User: The target is a 5'-deoxynucleotidase from Thermocladium, possibly just one domain of it.

Target sequence: MDLDELPKIVDALCLLPRIGWVSRGIMNPETVGRHSLLAALIAAQLAKSLGLDVGRAALLALIHDVAEYRLGDVVRDVREIDMSYWRSMEQGIARDLGLGEEFEEYSMGDSKEAKVAAISDKLATFLRACIYARENASIIPLIKRYAEMIKPMLGSLGGEAALEIEGVIRKCLLNYSIHMD

Starting antibody Fv: VH: EVQLVESGGDLVKPGGSLKLSCAASGFTFSGYYMSWVRQTPDKRLEWVATISRSPRRTYYPDTVKGRFTISRDNAKNTLYLQMSSLKSEDTAMYYCTRSGYGGSSGANDFAYWGQGTSVTVSS VL: NIMMTQSPSSLAVSAGEKVTMNCKSSQSLLHFLYFKYKLAWYQQKPGQSPKLLIYWASKRDSGVPDRFTGSGSGTDFTLTISSVQTEDLAVYYCHQPVTSSSQTFGGGTKLEIK

The two are predicted to dock like this:
């Protein structure tokens, strides 16, 4: 990996809009780069609260979508049509950047830091949805969907971190009068 | 054609050691996760070990952790299983397996299997 | 560890009949990162090595006939063979690798053809 190529990679990620917002008509949508930064900051805070490796958790969250600078942001259903091909490309790109081991840790999902990074990714999207729903009601169903995705993930965390996340989720759900079973 | 050929199975006494090998051909070896899976005499299947492509990451169940070491030589297209402190419970047919995907999400989907090599641990 | 229970332990049917076999786990097989159920089915014919049939609960591996269907969610999973062929005589195993360091197979279902 050449350090002088990193600005181009970061610029590509920071100009790449997230398809989930584009498809719902959000004007000037959050980019992959901005999402990754938010996810990394959340991962750092959660890892600190949990006594984990803060730097590792933040790094995994920061780079989890790094391959998108080349592949673009493609919806999950399309990636799943040829999952083997897509995942092979992601691994190859991460390895070319010198991030092969980090991406493999994130993708296996077994380490506590990888689990924190995965939760932070979903929580970053959840929080962004809570902001966008103020201006676009079509986002409101995503708030519930992401809350439902995050809830089962919380079992892997310590009680205080899980309670903090539940409180953040509950506050947003109440703001939009969303009921969960 | 993907081929996996195990070797090194033998009769050993409890407490002994044995090293299994798996010669791989017909695919880019370094692009895949590799695993060992064993079948005990009662026909039950048990996962034994998995190794990443690089190969910095290894995974084991508690039943063999500390006793078995999975390794690979990507230049020789060969997977290994070093077994030590062998017990009668380790008696099984040992299979070399390759993932179906080139990525970590499919690391433990055992898409290709060798013919197996037999290990018997008996006094 | 997640316990995997298969039922029935064996069954015998005539060629052309529909067969259903079940795999039950002691806890959800929903994968933490991918939000899909991480459950595989393997076929082992007499004298042969196991062969992957189904992964991610319902996705057929390459070359697997479409008469094999995986389904289920949560803790309850089913392998269905819509019209059994004589070559389907085998033991069928389910496998969960939800966590790479804690993987388990079911005990198997033996399918016999009359």
């Amino acid at each position: 990996m050449d350090l002088d190529e990193l600005p181009k990679i970061v610029d590509a990620l920071c100009l790449l809009p997230r398809i989930g917002w584009v498809s719902r008509g959000i004007m000037n949508p959050e980019t992959v780069g901005r999402h990754s930064l938010l996810a990394a900051l959340i991962a750092a805070q959660l890892a600190k609260s949990l006594g984990l490796d803060v730097g590792r958790a933040a790094l995994l969250a920061l780079i989890h979508d790094v391959a998108e600078y080349r592949l673009g942001d493609v919806v999950r259903d399309v990636r799943e049509i040829d999952m083997s091909y897509w995942r092979s490309m992601e691994q190859g790109i991460a390895r070319d950047l010198g991030l092969g081991e980090e991406f493999e840790e994130y993708s296996m999902g077994d380490s506590k830091e990888a689990k924190v990074a995965a939760i932070s990714d979903k929580l970053a999207t959840f929080l962004r949805a809570c902001i966008y729903a103020r201006e676009n009601a079509s986002i409101i169903p995503l708030i519930k969907r992401y809350a439902e995705m995050i809830k089962p993930m919380l079992g892997s965390l310590g009680g205080e971190a899980a309670l903090e996340i539940e409180g953040v989720i509950r506050k947003c759900l109440l703001n939009y009068s969303i009921h969960m079973d | 054609e993907v081929q996996l050929v195990e070797s090194g199975g033998d009769l050993v006494k409890p407490g002994g050691s044995l090293k299994l090998s798996c010669a791989a051909s017909g695919f880019t070896f370094s692009g895949y996760y590799m695993s060992w899976v064993r079948q005990t005499p009662d026909k039950r299947l048990e996962w034994v070990a998995t190794i990443s492509r690089s190969p910095r990451r290894t995974y084991y169940p508690d039943t063999v952790k500390g006793r078995f070491t999975i390794s690979r030589d990507n230049a020789k297209n060969t997977l290994y299983l070093q077994m030590s402190s062998l017990k009668s419970e380790d008696t099984a047919m040992y299979y070399c397996t390759r993932s179906g995907y080139g990525g970590s999400s499919g690391a433990n989907d055992f898409a290709y299997w060798g013919q197996g090599t037999s290990v018997t641990v008996s006094s | 560890n997640i316990m995997m229970t298969q039922s029935p332990s064996s069954l015998a049917v005539s060629a052309g009949e529909k067969v259903t076999m079940n795999c039950k786990s002691s806890q959800s097989l929903l994968h933490f990162l991918y939000f899909k159920y991480k459950l595989a089915w393997y076929q082992q014919k007499p004298g042969q090595s196991p062969k992957l049939l189904i992964y991610w609960a319902s996705k057929r591996d390459s070359g697997v006939p479409d008469r094999f269907t995986g389904s289920g969610s949560g803790t309850d999973f089913t392998l269905t063979i819509s019209s059994v062929q004589t070559e389907d005589l085998a033991v069928y195993y389910c496998h969960q690798p939800v966590t790479s360091s804690s993987q388990t197979f079911g005990g198997g279902t033996k399918l016999e053809i009359k």

Where is the site?

Advisor: It is mostly helical, with a charged stretch around Glu104, Met108 and the loop residue Asp110, and a hydrophobic patch around Ile119, Met149 and Met153. Numbering is sequential along each chain; binder residues are marked VH or VL, and the others are the target's. All structures and binding outcomes here are computed, not measured.

User: The first round takes VL phenylalanine 32 to leucine and VL tyrosine 34 to isoleucine. What happens?

Advisor: VL Phe32 rests against Lys115, Ala118, Ile119 and Met153, while VL Tyr34 contacts Arg87 and hydrogen-bonds to the Ser107 backbone. Predicted affinity falls sharply. No reliable pose emerges, perhaps partly because isoleucine lacks tyrosine's hydroxyl.

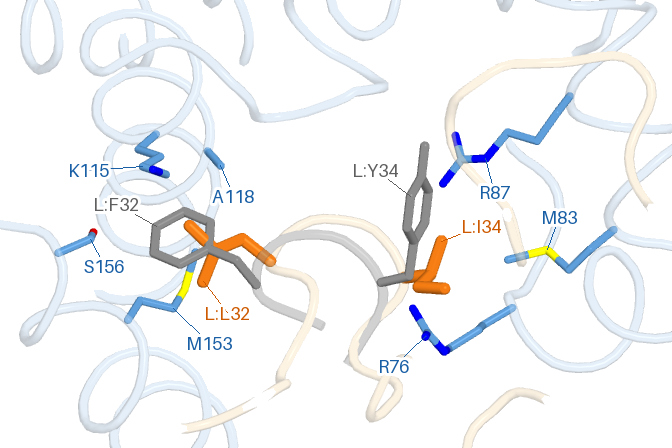
VL phenylalanine 32 to leucine and tyrosine 34 to isoleucine near Arg87 and Met153, with old side chains gray, new ones orange and target residues blue. Dashes in these pictures mark polar contacts in a single prediction; the text goes by what most predictions agree on, which may be fewer bonds.

User: What about VH serine 104 to proline, VH serine 105 to tyrosine, VL phenylalanine 32 to tryptophan and VL tyrosine 34 to aspartate?

Advisor: Besides those same VL contacts, VH Ser104 touches Ser107 and Met108, and VH Ser105 grazes Arg87. The calculation strongly disfavors the set. Without a dependable pose, no single cause stands out.

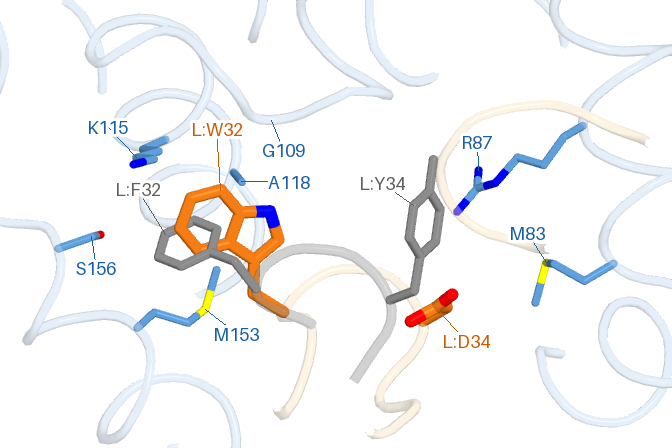
VL phenylalanine 32 to tryptophan and tyrosine 34 to aspartate, with Met83, Arg87 and Met153.

User: And VL leucine 33 to glutamine with VL phenylalanine 35 to asparagine?

Advisor: VL Leu33 lies against Tyr106 and Ser107, and VL Phe35 against Lys122, Met149 and Met153. The pair is predicted to be highly deleterious. Its placement is uncertain, but a small amide plausibly covers methionines less well than a ring.

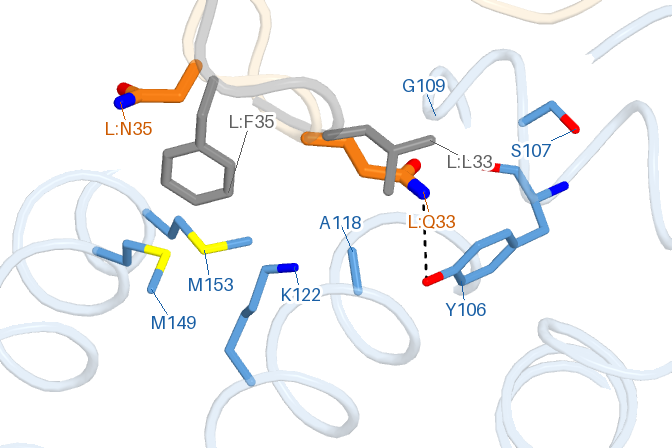
VL leucine 33 to glutamine and phenylalanine 35 to asparagine, with Tyr106, Met149 and Met153.

User: Next come VH serine 104 to proline, VL phenylalanine 32 to leucine, VL tyrosine 34 to glycine and VL threonine 99 to tryptophan.

Advisor: VL Thr99 brushes Asp110; the others make the contacts already described. This is computed to be very unfavorable, with no trustworthy pose. Each set removing VL Tyr34 fares badly, which suggests it matters without isolating it.

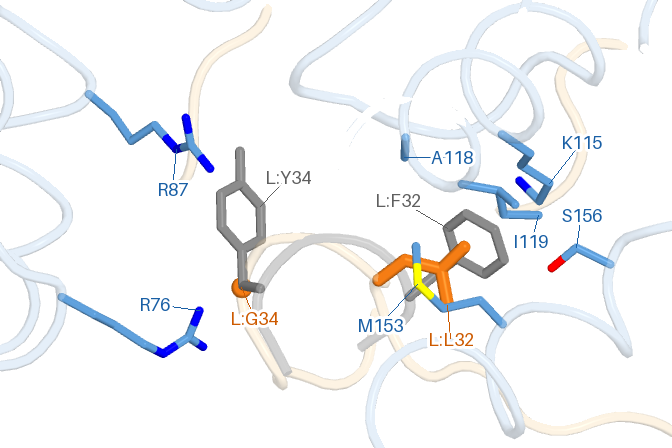
VL phenylalanine 32 to leucine and tyrosine 34 to glycine, with Arg87, Ile119 and Met153.

User: How about VH arginine 56 to leucine, plus VL leucine 33 to phenylalanine, phenylalanine 35 to tyrosine and lysine 36 to methionine?

Advisor: VH Arg56 pairs with Glu101, VL Lys36 pairs with Glu80 and touches Met83, and VL Leu33 and VL Phe35 sit by Tyr106 and Met149 respectively. Predicted affinity falls. The pose is unresolved, though removing the salt-bridging charges may contribute.

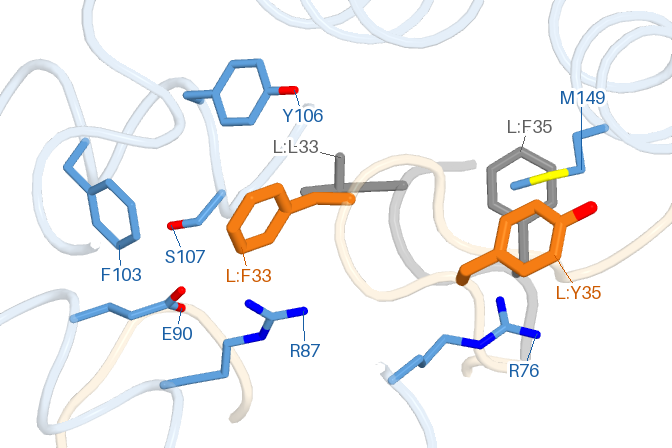
VL leucine 33 to phenylalanine and phenylalanine 35 to tyrosine, with Tyr106, Ser107 and Met149.

User: Suppose VL leucine 33 to phenylalanine comes with VH tyrosine 59 to histidine?

Advisor: VH Tyr59 leans on Met108, and VL Leu33 on Tyr106 and Ser107. The pair is heavily disfavored by the calculation. No convincing pose appears; a rigid ring might fit poorly beside Tyr106.

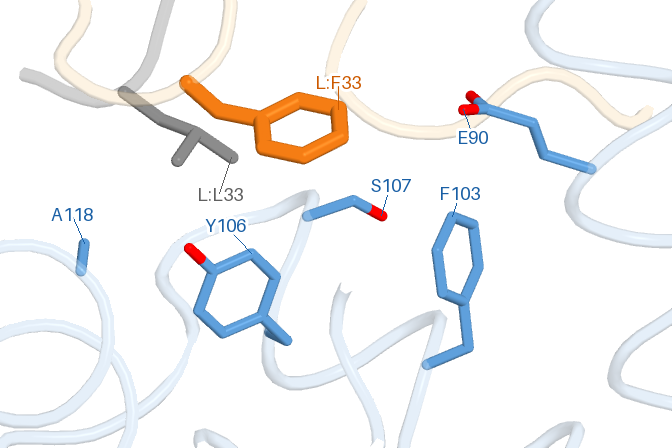
VL leucine 33 to phenylalanine, with Phe103, Tyr106 and Ser107.

User: What of VH serine 52 to arginine with VL leucine 33 to glutamine?

Advisor: VH Ser52 only skims Glu104, while VL Leu33 meets Tyr106 and Ser107. Predicted affinity rises greatly, and this becomes the parent sequence. VH Arg52 forms salt bridges with Glu104 and Asp110. VL Gln33 hydrogen-bonds to the Tyr106 and Ala114 backbones and nestles against Tyr106 and Ala118. Nearby, VL Leu30 gains Pro152 and VL His31 bonds to the Met108 backbone, while VH Arg56 and VH Tyr59 lose their partners.

A long cation suits the acidic patch, and an amide can satisfy backbone groups that leucine cannot, so both replacements may help. The earlier glutamine result may reflect the accompanying loss of VL Phe35.

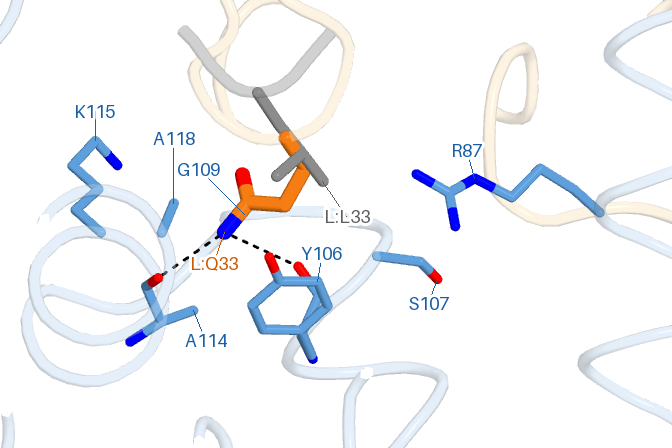
VL leucine 33 to glutamine, with Tyr106, Ala114 and Ala118.

User: From there, what about VH asparagine 108 to lysine and VL glutamine 33 to methionine?

Advisor: VH Asn108 lightly touches Met108, and VL Gln33 makes those backbone bonds. The pair is computed to be strongly unfavorable, leaving no credible pose. Methionine is similar in size but lacks the amide, a possible cause.

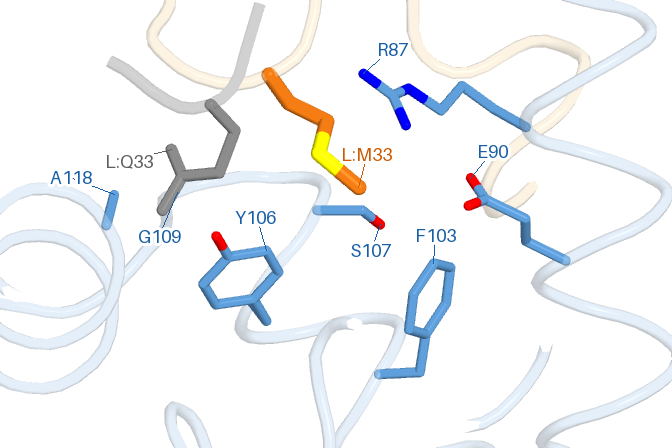
VL glutamine 33 to methionine, with Tyr106, Ser107 and Ala118.

User: Now take VH arginine 57 to lysine, glycine 103 to isoleucine and serine 105 to glycine, with VL phenylalanine 32 to leucine.

Advisor: In the parent sequence, VH Arg57 and VH Gly103 have no lasting contact, VH Ser105 meets Arg87, and VL Phe32 covers Lys115, Ile119, Met153 and Ser156. The calculation favors this set, making it the new parent sequence. VL Leu32 keeps all but Ser156, VH Ile103 grazes Ser88, VH Gly105 grazes Met108, and VH Lys57 stays free. These contacts don't explain the gain, but leucine appears adequate for the hydrophobic patch.

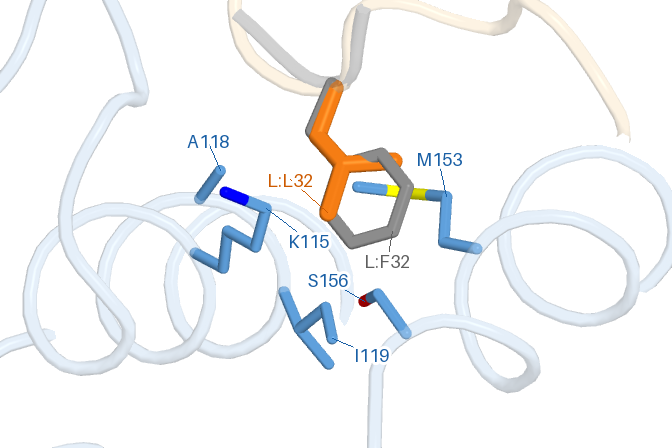
VL phenylalanine 32 to leucine, with Lys115, Ile119 and Met153.

User: And VH tyrosine 33 to arginine with VH glycine 106 to lysine?

Advisor: VH Tyr33 hydrogen-bonds to Glu104 and lies against it and Met108; VH Gly106 has no stable partner. The pair is predicted to be deleterious. VH Arg33 bridges to Glu104 and Asp110 and retains Met108, while VH Lys106 finds nothing steady. With VH Arg52 and VH Arg53 already at Glu104, more positive charge may be redundant.

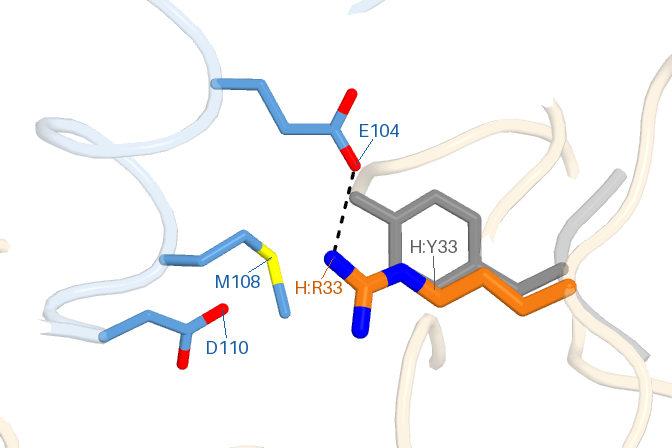
VH tyrosine 33 to arginine, with Glu104, Met108 and Asp110.

User: What do VH glycine 105 to glutamate and VL serine 100 to lysine do?

Advisor: VH Gly105 skims Met108, and VL Ser100 hydrogen-bonds to Asp110 through both backbone and side chain. Predicted affinity drops. VH Glu105 bonds to Ser84, but VL Lys100 keeps only the backbone bond and forms no salt bridge, and VH Arg53 loses its bridge to Glu104. Those losses may outweigh the gain.

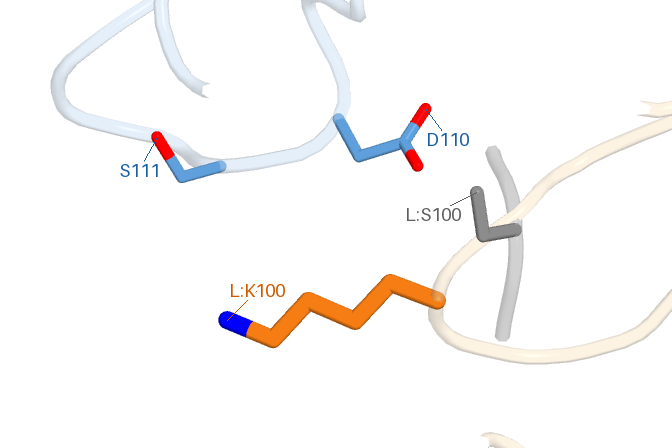
VL serine 100 to lysine near Asp110 and Ser111, with the old binder laid onto the new pose.

User: Consider VH glycine 102 to proline, with VL leucine 32 to arginine, glutamine 33 to serine and lysine 36 to arginine.

Advisor: VH Gly102 brushes Ser88, VL Lys36 brushes Arg76 and Glu80, VL Leu32 sits in the hydrophobic patch, and VL Gln33 bonds to the target's backbone. The calculation strongly disfavors this, and the pose is uncertain. Arginine may be unwelcome beside Lys115, and serine too short to replace glutamine.

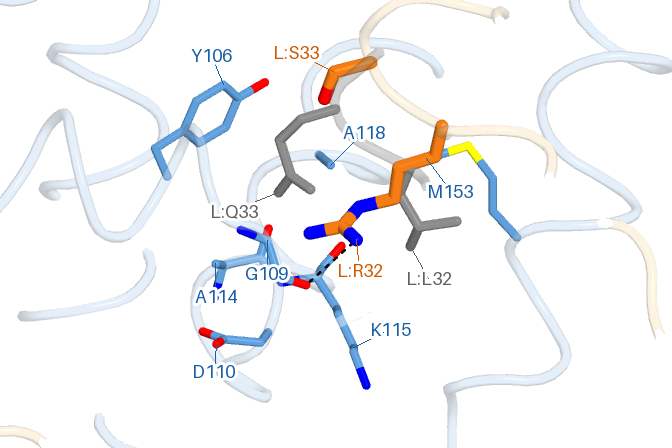
VL glutamine 33 to serine and leucine 32 to arginine, with Tyr106, Ala114 and Lys115.

User: How about VH arginine 53 to aspartate and isoleucine 103 to leucine, with VL leucine 32 to phenylalanine and glutamine 33 to lysine?

Advisor: VH Arg53 pairs with Glu104, though close to Arg95, and VH Ile103 grazes Ser88. VL Leu32 covers Ile119 and Met153, and VL Gln33 holds the Tyr106 and Ala114 backbones. Predicted affinity falls steeply. VH Leu103 reaches Gln91 and VL Phe32 regains Ser156, but VH Asp53 disengages, and VL Lys33 trades glutamine's bonds for ones to Ser107 and Lys122. The lost salt bridge and amide are plausible causes.

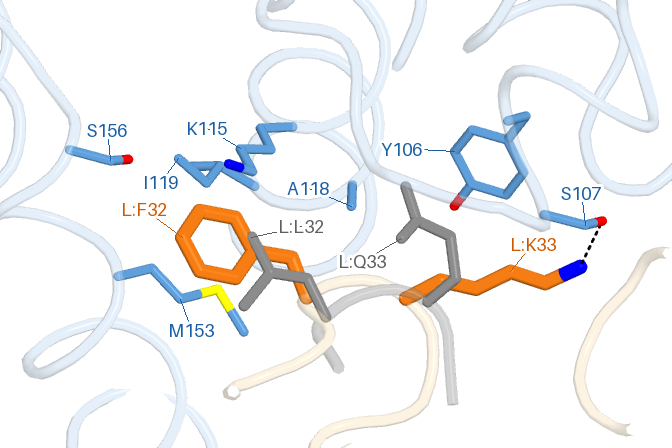
VL glutamine 33 to lysine and leucine 32 to phenylalanine, with Tyr106, Ser107 and Met153.

User: And VL phenylalanine 35 to glycine with VL threonine 99 to proline?

Advisor: VL Phe35 covers Met149, Pro152 and Met153; VL Thr99 skims Gly109, Asp110 and Lys115. The result is computed to be unfavorable. Neither new residue holds a contact, although VL Lys36 regains its bridge to Glu80. Uncovering the methionines is the likeliest cost.

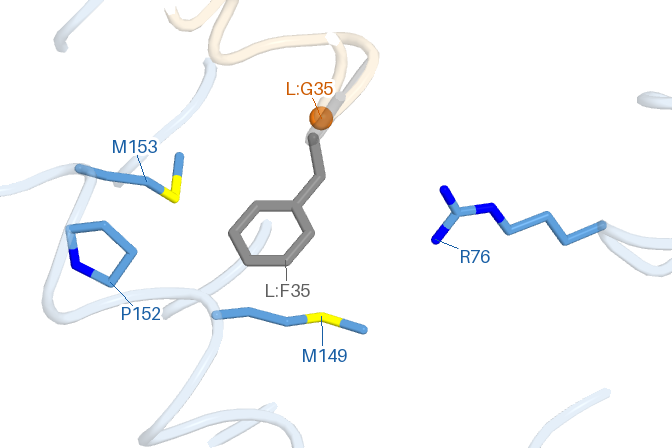
VL phenylalanine 35 to glycine, with Met149, Pro152 and Met153.

User: What about VH arginine 52 to asparagine and serine 104 to threonine, with VL leucine 32 to threonine and lysine 59 to arginine?

Advisor: VH Arg52 bridges to Glu104, VH Ser104 meets Arg87, VL Leu32 touches Lys115, Ile119 and Met153, and VL Lys59 grazes Glu80 and Ile81. The set is predicted to be deleterious. VH Thr104 keeps Arg87 and VL Arg59 bonds to the Glu80 and Ile81 backbones, but VH Asn52 loses the salt bridge and VL Thr32 retains only Met153. Both are probably too short, and asparagine also lacks the charge.

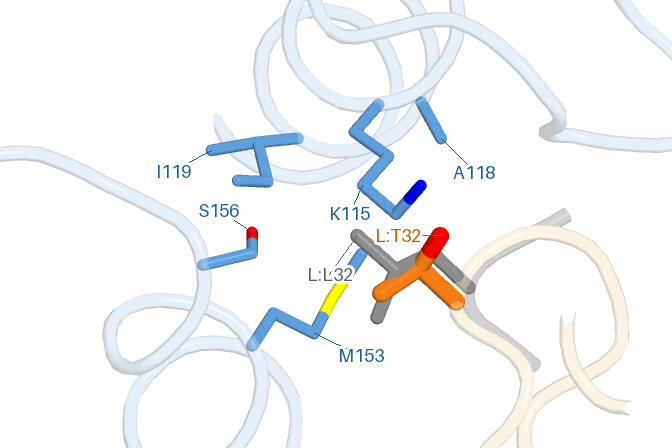
VL leucine 32 to threonine, with Lys115, Ile119 and Met153.

User: Which design is best overall?

Advisor: The ninth round's, with a confidently modeled interface and predicted affinity far above the start. It carries VH Arg52, Lys57, Ile103 and Gly105, and VL Leu32 and Gln33.

Final sequence: VH: EVQLVESGGDLVKPGGSLKLSCAASGFTFSGYYMSWVRQTPDKRLEWVATIRRSPRKTYYPDTVKGRFTISRDNAKNTLYLQMSSLKSEDTAMYYCTRSGYGISGGANDFAYWGQGTSVTVSS VL: NIMMTQSPSSLAVSAGEKVTMNCKSSQSLLHLQYFKYKLAWYQQKPGQSPKLLIYWASKRDSGVPDRFTGSGSGTDFTLTISSVQTEDLAVYYCHQPVTSSSQTFGGGTKLEIK

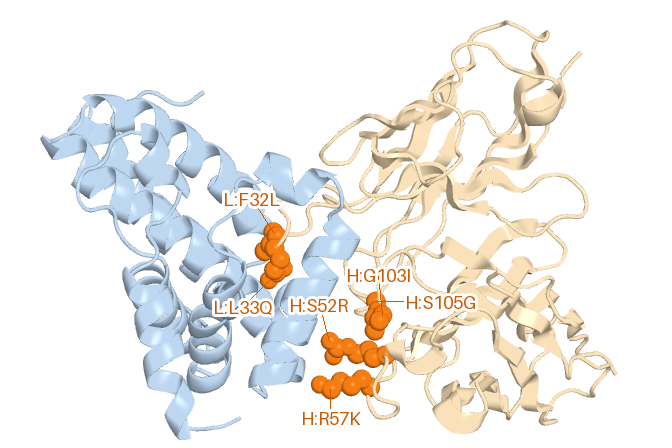
The final complex, with the target pale blue, the binder pale orange and side chains that differ from the start as orange spheres.

User: So what does this target want?

Advisor: The predictions favor a first VL loop with leucine or phenylalanine at VL 32 against Ile119 and Met153, glutamine at VL 33 for the Tyr106 and Ala114 backbones, tyrosine at VL 34 by Met83 and Arg87, and phenylalanine at VL 35 over Met149. At Glu104 they favor arginines at VH 52 and 53 alongside VH Tyr33, and at Asp110 the small hydroxyl of VL Ser100.

They disfavor shrinking the aromatics at VL 34 and 35, putting polar or charged residues at VL 32, losing the VL 33 amide, and either removing those arginines or crowding in another. Since every round combines replacements, each preference remains an inference.